# Mutating a minibinder against a DUF3368 protein

The target is a DUF3368 domain-containing protein from Chloroflexota.

Target sequence: MKRIVVCDTGPLLHLSEAGAVHLLAEMGDVYVPPLVVAEFEANSQGWSLPQWAKEIELEKTARQKVERWIQTNQIDEGEAEAIELALQVHADWLLTDDAVARQFAESLGLEVHGSVGALLWGVAMGHIDDRQVARRLLDNLANSTLWVSERVISAAEKAIDNLFE

Starting binder sequence: MTRKEKIELITEIFNSQISIIKKFIEENADNDGSAPVKKAKKLLKIVRKKKRRALADLYPGEFSQ

Backbone model:
Amino acid sequence: MKRIVVCDTGPLLHLSEAGAVHLLAEMGDVYVPPLVVAEFEANSQGWSLPQWAKEIELEKTARQKVERWIQTNQIDEGEAEAIELALQVHADWLLTDDAVARQFAESLGLEVHGSVGALLWGVAMGHIDDRQVARRLLDNLANSTLWVSERVISAAEKAIDNLFE
Amino acid sequence: MTRKEKIELITEIFNSQISIIKKFIEENADNDGSAPVKKAKKLLKIVRKKKRRALADLYPGEFSQ
């Protein structure tokens, strides 16, 4: 059975900047809401939305919840749409790089991962099977538009070393 | 068990096996082309792959920031 994955703009953009966006297709069926498509296309200079990413419309009741969440929380419309789509399609994973969106989504029972986690998953599954390549992709993420602490990067480096030990 | 504790235990179990195999290869370096050394190198690749697969779905949650 293929995993159902809903992806926010952040991981699409950051993994594209790092040269690792193909890892998302390996995870399963990737769904994105319309606003994420629009945001990715507005912010990606030279990248088209990957053909394996499926744009899925929100149902009417989900849109009403999105509007309320934007008004009452510190999440933006794209994040709210991704979270609601994940609930709508019973996603196995939601991908976002925003800490506030992650905490809100986790409070709703969603399993949430980010760009660094996606890279480590790809290494562990053998989709990245060379240590030097894995470290280079992590360095690319650290130098992308992704906001990530040195603590997280250092822990990820240790995780890559462990996976190749 | 927490996610971190699972990662540590799984790593310890597999690294113990890896250490034994690596020691055998090291002790028989003068016979690097022999059948036993070739079999040990193949087993090392298998054990490493199993370790990675056991950890694959645990690591994403550990680095979700």
């Amino acid at each position: 059975m293929k995993r159902i994955v809903v992806c926010d703009t952040g991981p699409l953009l950051h993994l594209s900047e790092a040269g690792a966006v193909h890892l998302l297709a390996e995870m399963g069926d990737v769904y994105v809401p319309p606003l994420v498509v629009a945001e990715f296309e507005a912010n990606s200079q030279g990248w088209s939305l990957p053909q394996w990413a499926k744009e899925i419309e929100l149902e009417k009741t989900a849109r009403q919840k999105v509007e309320r969440w934007i008004q009452t929380n510190q999440i933006d419309e794209g994040e709210a749409e991704a979270i609601e789509l994940a609930l709508q399609v019973h996603a196995d994973w939601l991908l976002t790089d925003d800490a506030v969106a992650r905490q809100f989504a986790e409070s709703l029972g969603l399993e949430v991962h980010g760009s660094v986690g996606a890279l480590l998953w790809g290494v562990a599954m053998g989709h990245i099977d060379d240590r030097q390549v894995a470290r280079r992709l992590l360095d690319n993420l650290a130098n992308s538009t992704l906001w990530v602490s040195e603590r997280v990067i250092s822990a990820a480096e240790k995780a890559i070393d462990n996976l190749f030990e | 068990m927490t996610r971190k504790e699972k990662i540590e235990l799984i790593t310890e179990i597999f690294n113990s096996q890896i250490s034994i195999i690596k020691k055998f290869i090291e002790e028989n370096a003068d016979n690097d082309g022999s059948a036993p050394v070739k079999k040990a190198k193949k087993l090392l690749k298998i054990v490493r792959k199993k370790k990675r697969r056991a950890l694959a779905d645990l690591y994403p949650g550990e680095f979700s920031q």

Every structure and binding effect described here is a computational prediction, not a measurement.

## 1. P60A

Pro60, in the binder's second helix, rests against the target's His113, Gly117 and Trp121. Which is predicted to bind more strongly, the P60A mutant or its parent, the starting design?

The mutant, by a wide margin. Ala60 still touches His113 and Trp121, and its backbone now hydrogen-bonds to His113. Nearby, binder Asp57, Tyr59 and Ser64 gain contacts with target Trp93, Leu120 and His113, respectively. Proline lacks a backbone NH and strains a helix, so replacing it probably lets this stretch settle against the target. The P60A design becomes the parent.

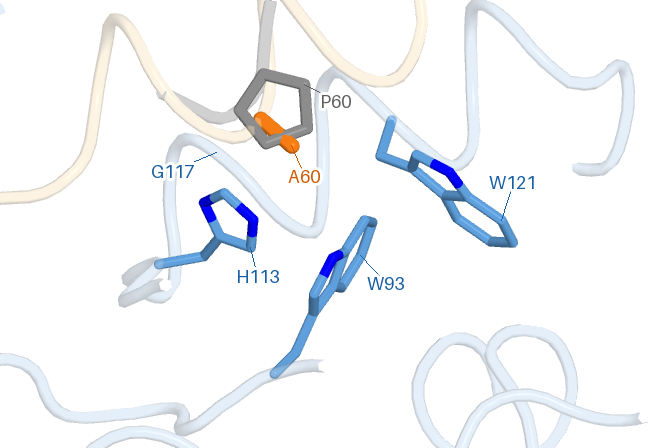
P60A beside target Trp93, His113, Gly117 and Trp121, with the old side chain gray, the new one orange and target residues blue. Here and below, any dashes link polar atoms that lie close in one sampled model; only those that persist from model to model count as bonds in the text.

## 2. D57W

Binder Asp57 forms a salt bridge with target Arg3, hydrogen-bonds to Trp121 and touches Trp93. If the D57W mutant were made, would it be expected to lose grip?

Yes, its predicted grip loosens greatly. Trp57 lies against target Trp93 and His113, but both polar links vanish, and binder Ala60 and Ser64 lose some packing. A bulky, neutral ring apparently cannot replace a small carboxylate matched to a positive charge and a hydrogen-bond donor.

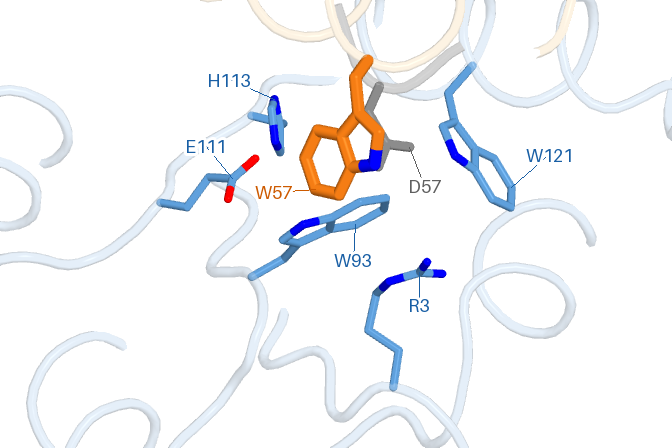
D57W with target Arg3, Trp93, His113 and Trp121.

## 3. Y59I

Tyr59, in the binder's second helix, lies against target Leu120, Ala159 and Leu163 and hydrogen-bonds to Asn162. Would Y59I hurt the modelled grip?

No, binding is predicted to hold about steady. Ile59 keeps Leu120 and Leu163 but gives up Ala159 and Asn162. Elsewhere, binder Ala60 gains contact with target Gly117, while binder Asn15 loses a hydrogen bond to target Glu165. Hydrophobic contact with the leucines seems sufficient in this parent, but with no gain, Tyr59 stays.

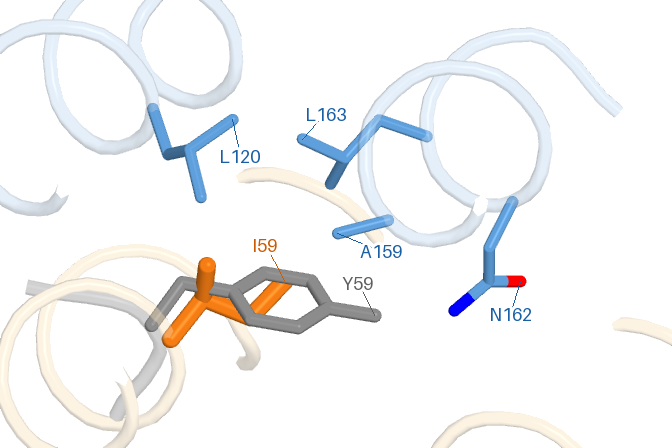
Y59I with target Leu120, Ala159, Asn162 and Leu163.

## 4. K51F

Lys51, in the binder's second helix, lies along target Asn162 and hydrogen-bonds to its side chain and backbone. Is K51F good or bad for predicted binding?

Very bad. Phe51 only grazes Asn162, and binder Thr11 loses its packing against that residue too. The bond from binder Asn15 to target Glu165 also goes. Phenylalanine's ring cannot donate the hydrogen bonds that lysine does, which likely unfastens this end of the interface despite a few new contacts elsewhere.

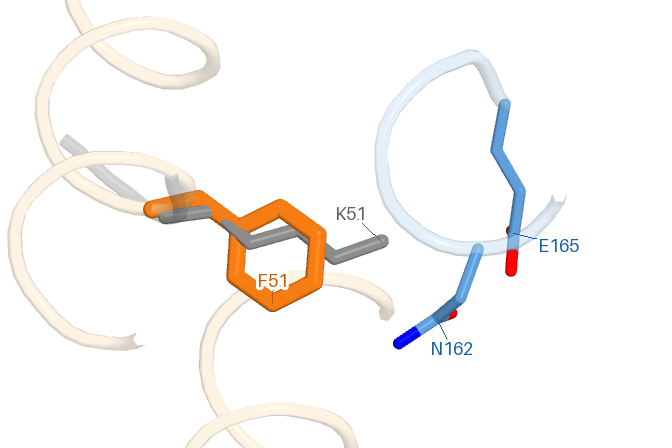
K51F with target Asn162 and Glu165.

## 5. Q65N

Gln65, at the binder's C terminus, only brushes the target around Asp97, Arg102, Val116 and Trp147. How does Q65N rank against the parent in predicted binding?

They look equivalent. Asn65 touches target Asp97 and hydrogen-bonds to its backbone. A bond at a chain end may be worth little, since it competes with water and restrains a mobile residue. The parent keeps Gln65.

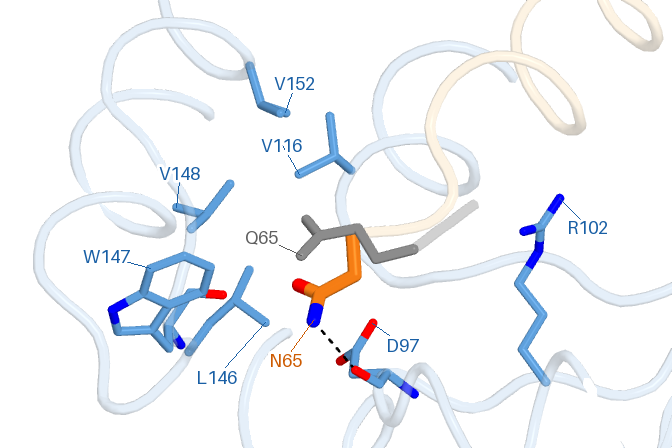
Q65N with target Asp97, Arg102, Val116, Trp147 and Val148.

## 6. S64D

Ser64, in the binder's tail, touches target His113 and hydrogen-bonds to the backbone of Val112, while its own backbone bonds to target Arg102. If the S64D mutant were made, would its computed grip loosen?

Yes, it is predicted to bind more weakly. Asp64 forms a salt bridge with Arg102 but loses the serine's hydrogen bonds and its contact with His113. The charge pair apparently does not repay the loss of a small polar residue's close fit.

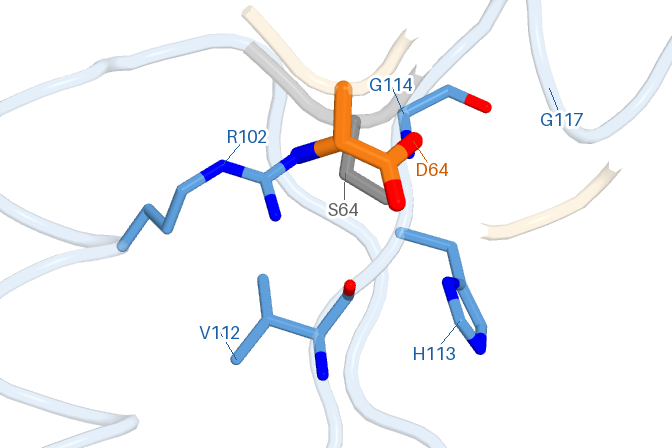
S64D with target Arg102, Val112 and His113.

## 7. A56Y

Ala56, in the binder's second helix, sits against target Met125. Would A56Y be expected to hurt the binder's grip?

Yes, predicted binding weakens sharply. Tyr56 reaches target Leu120, Trp121 and Ala124, but neighbouring binder Asp57 loses its salt bridge to target Arg3 and its contact with Trp93. Binder Asn15 also loses its bond to target Glu165. The large ring probably acts as a wedge where there is room only for a small side chain.

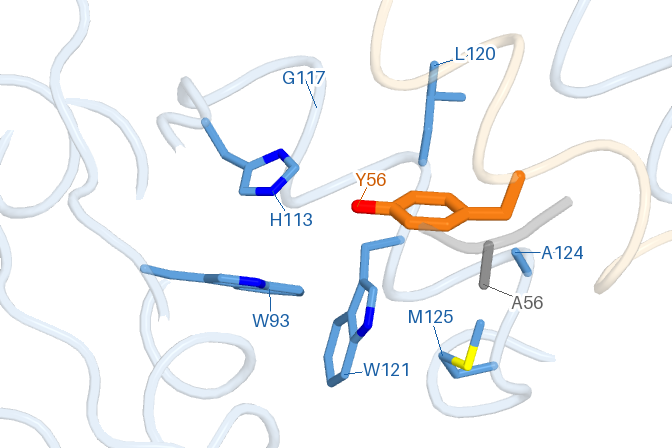
A56Y with target Leu120, Trp121, Ala124 and Met125.

## 8. G61A

Gly61, late in the binder's second helix, hydrogen-bonds through its backbone to target His113. Is G61A good or bad for modelled binding?

Good: predicted binding improves. Ala61 loses that bond and only skims His113, so the contacts do not explain the gain. Alanine favours a helix more than glycine does and may steady this turn. The parent now carries P60A+G61A.

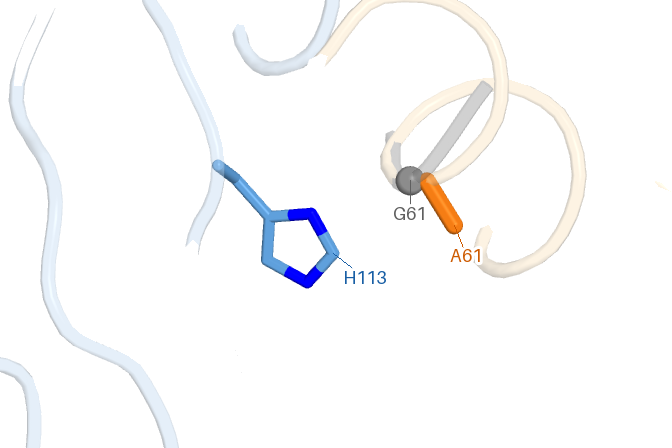
G61A with target His113.

## 9. Y59D

Binder Tyr59 still covers target Leu120, Ala159 and Leu163 and bonds to Asn162. Which is expected to bind more strongly, Y59D or the parent?

The parent, by far. The mutant cannot be placed reliably on the target, so its contacts are unknown. Isoleucine was tolerated here in the earlier parent, which suggests that the main trouble is putting a short, charged side chain against a hydrophobic patch.

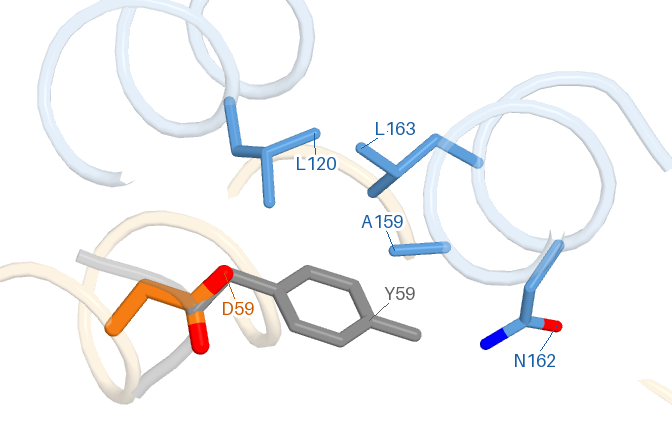
Y59D, overlaid on the parent's pose, with target Leu120, Ala159, Asn162 and Leu163.

## 10. A35P

Ala35, in the binder's second helix, has no lasting contact with the target. If the A35P mutant were made, would it be predicted to lose grip?

Yes, its modelled grip loosens. Pro35 makes no steady contact either, so the interface offers no explanation. Proline may alter the shape or stability of the helix that carries most of the binding residues.

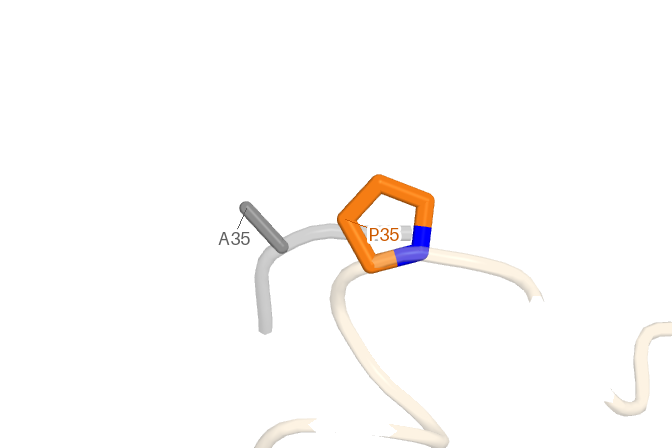
A35P, with no target residue near enough to be drawn.

## 11. L55F

Leu55, in the binder's second helix, leans on target Leu163. Would L55F hurt predicted binding?

Yes, the computed grip weakens. Phe55 still meets Leu163, and binder Ala60 picks up target Trp93, but binder Thr11 loses its packing against target Asn162. Both side chains are hydrophobic, so shape is the likelier cause: the broad, rigid ring may nudge the first helix out of place.

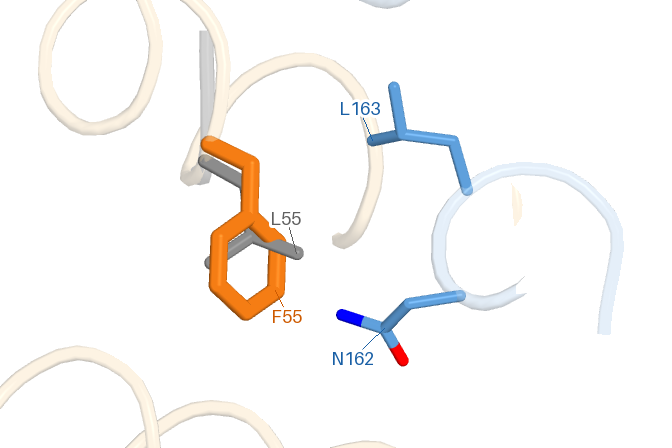
L55F with target Asn162 and Leu163.

## 12. N15K

In this parent, Asn15 of the binder's first helix only brushes target Asn162 and Glu165. Is N15K good or bad for predicted binding?

Neither. Lys15 finds no stable partner on the target despite the nearby glutamate, and binder Asp57 loses contact with target Trp93. Position 15 seems too peripheral to matter much, and the mutation is not kept.

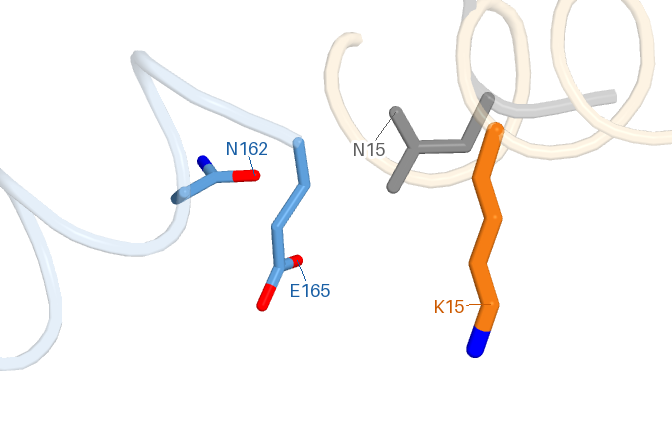
N15K with target Asn162 and Glu165.

## 13. R52K

Arg52, in the binder's second helix, lies across target Ala124 and Leu163 and hydrogen-bonds to the Leu163 backbone. Which has the stronger predicted binding, R52K or the parent?

The parent does. Lys52 keeps the charge and the packing but loses the hydrogen bond, and a new bond from binder Arg53 to the backbone of target Ala124 does not appear to compensate. Arginine's longer reach and guanidinium group probably matter here beyond charge alone.

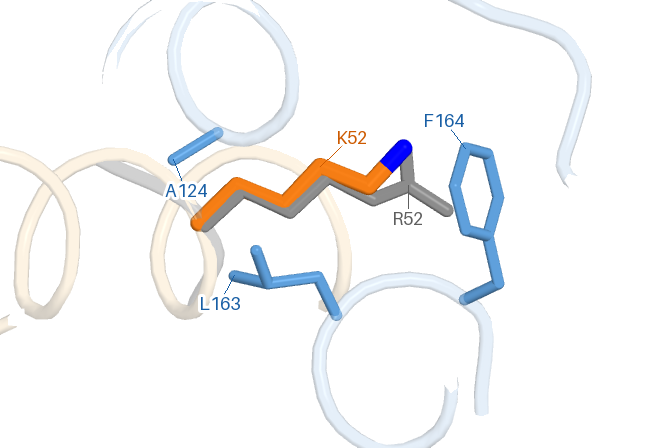
R52K with target Ala124, Leu163 and Phe164.

## 14. Y59I

In the P60A+G61A parent, binder Tyr59 contacts target Leu120, Ala159 and Leu163 and hydrogen-bonds to Asn162. If Y59I were made in this background, would it be expected to lose grip?

Yes, here the predicted grip loosens. As before, Ile59 keeps only the leucines, and binder Ala60 gains target Gly117. The contacts do not show why a previously neutral mutation now costs something. The parents differ only by G61A, so the value of tyrosine's extra reach may depend on its neighbours.

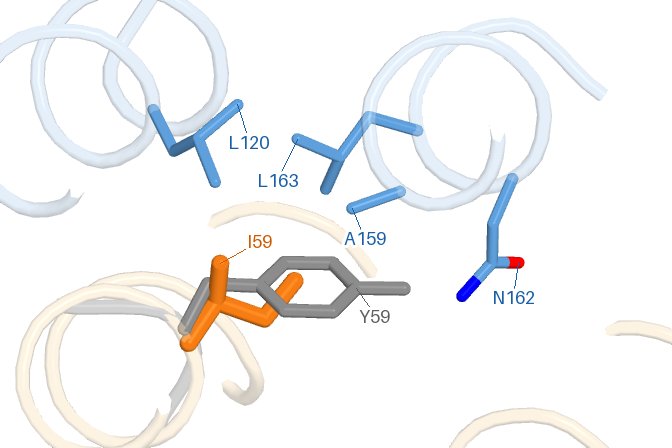
Y59I with target Leu120, Ala159, Asn162 and Leu163.

## 15. N15R

Binder Asn15 sits at the rim of the interface, just grazing target Asn162 and Glu165. Would N15R hurt the modelled grip?

No, predicted binding stays about level. Arg15 forms a salt bridge with Glu165, as does binder Lys51, yet no clear gain follows. Charge pairs at an exposed edge probably earn little more than they cost in lost hydration and mobility. Asn15 stays.

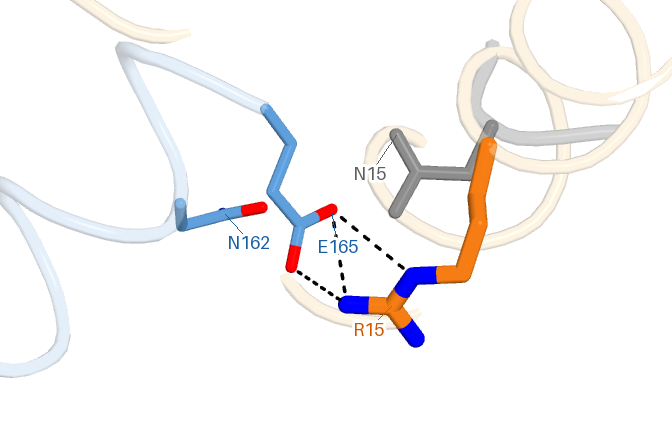
N15R with target Asn162 and Glu165.

## 16. I18M

Ile18, in the binder's first helix, makes only glancing contact with target Glu165. Is I18M good or bad for computed binding?

Neither good nor bad. Met18 touches Glu165 just as lightly. Exchanging one hydrophobic side chain for another at this fringe seems to change little, and the parent stands.

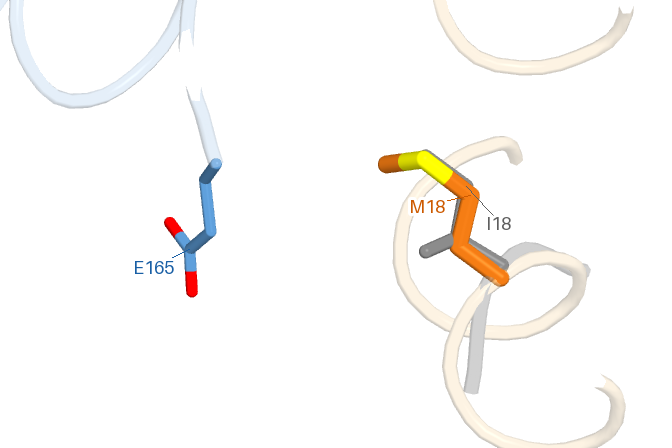
I18M with target Glu165.

## What the target wants from a binder

The best design is P60A+G61A, predicted to bind far more strongly than the starting design, with a confidently modelled interface.

Final binder sequence: MTRKEKIELITEIFNSQISIIKKFIEENADNDGSAPVKKAKKLLKIVRKKKRRALADLYAAEFSQ

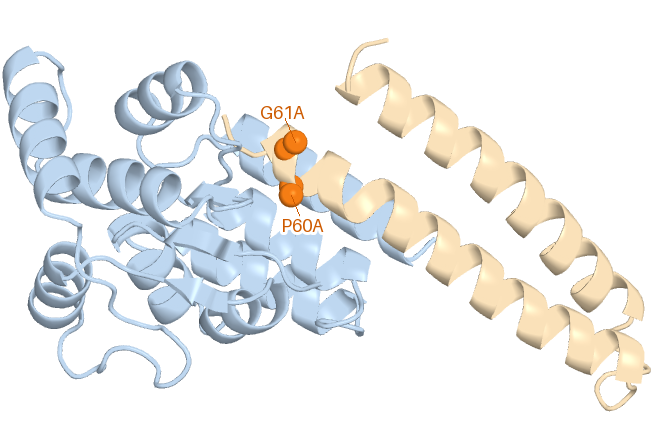
The whole final complex, with the target pale blue, the binder pale orange and the side chains changed by P60A+G61A as orange spheres.

The predictions favour a binder whose second helix covers the target's hydrophobic surface. Binder Leu55 meets target Leu163, where leucine fares better than phenylalanine. Position 59 needs a hydrophobic side chain for target Leu120 and Leu163, preferably tyrosine, which also bonds to Asn162. Binder Phe63 spreads over target Val116, Leu120, Val152, Ala155, Ala156 and Ala159, though no mutant tests it.

Around that core, the predictions favour closely matched polar groups: binder Lys51 for target Asn162, Arg52 for the target's Leu163 backbone, Asp57 for target Arg3 and Trp121, and Ser64 beside target Arg102 and His113. Small, helix-friendly alanine is the preferred residue among those tried at binder positions 56, 60 and 61.

They argue against large rings at binder positions 51, 55, 56 and 57, aspartate at 59 or 64, lysine at 52, and proline at 35 or 60. The mutations tried at the peripheral positions 15, 18 and 65 leave predicted binding about the same, even when they add a hydrogen bond or salt bridge.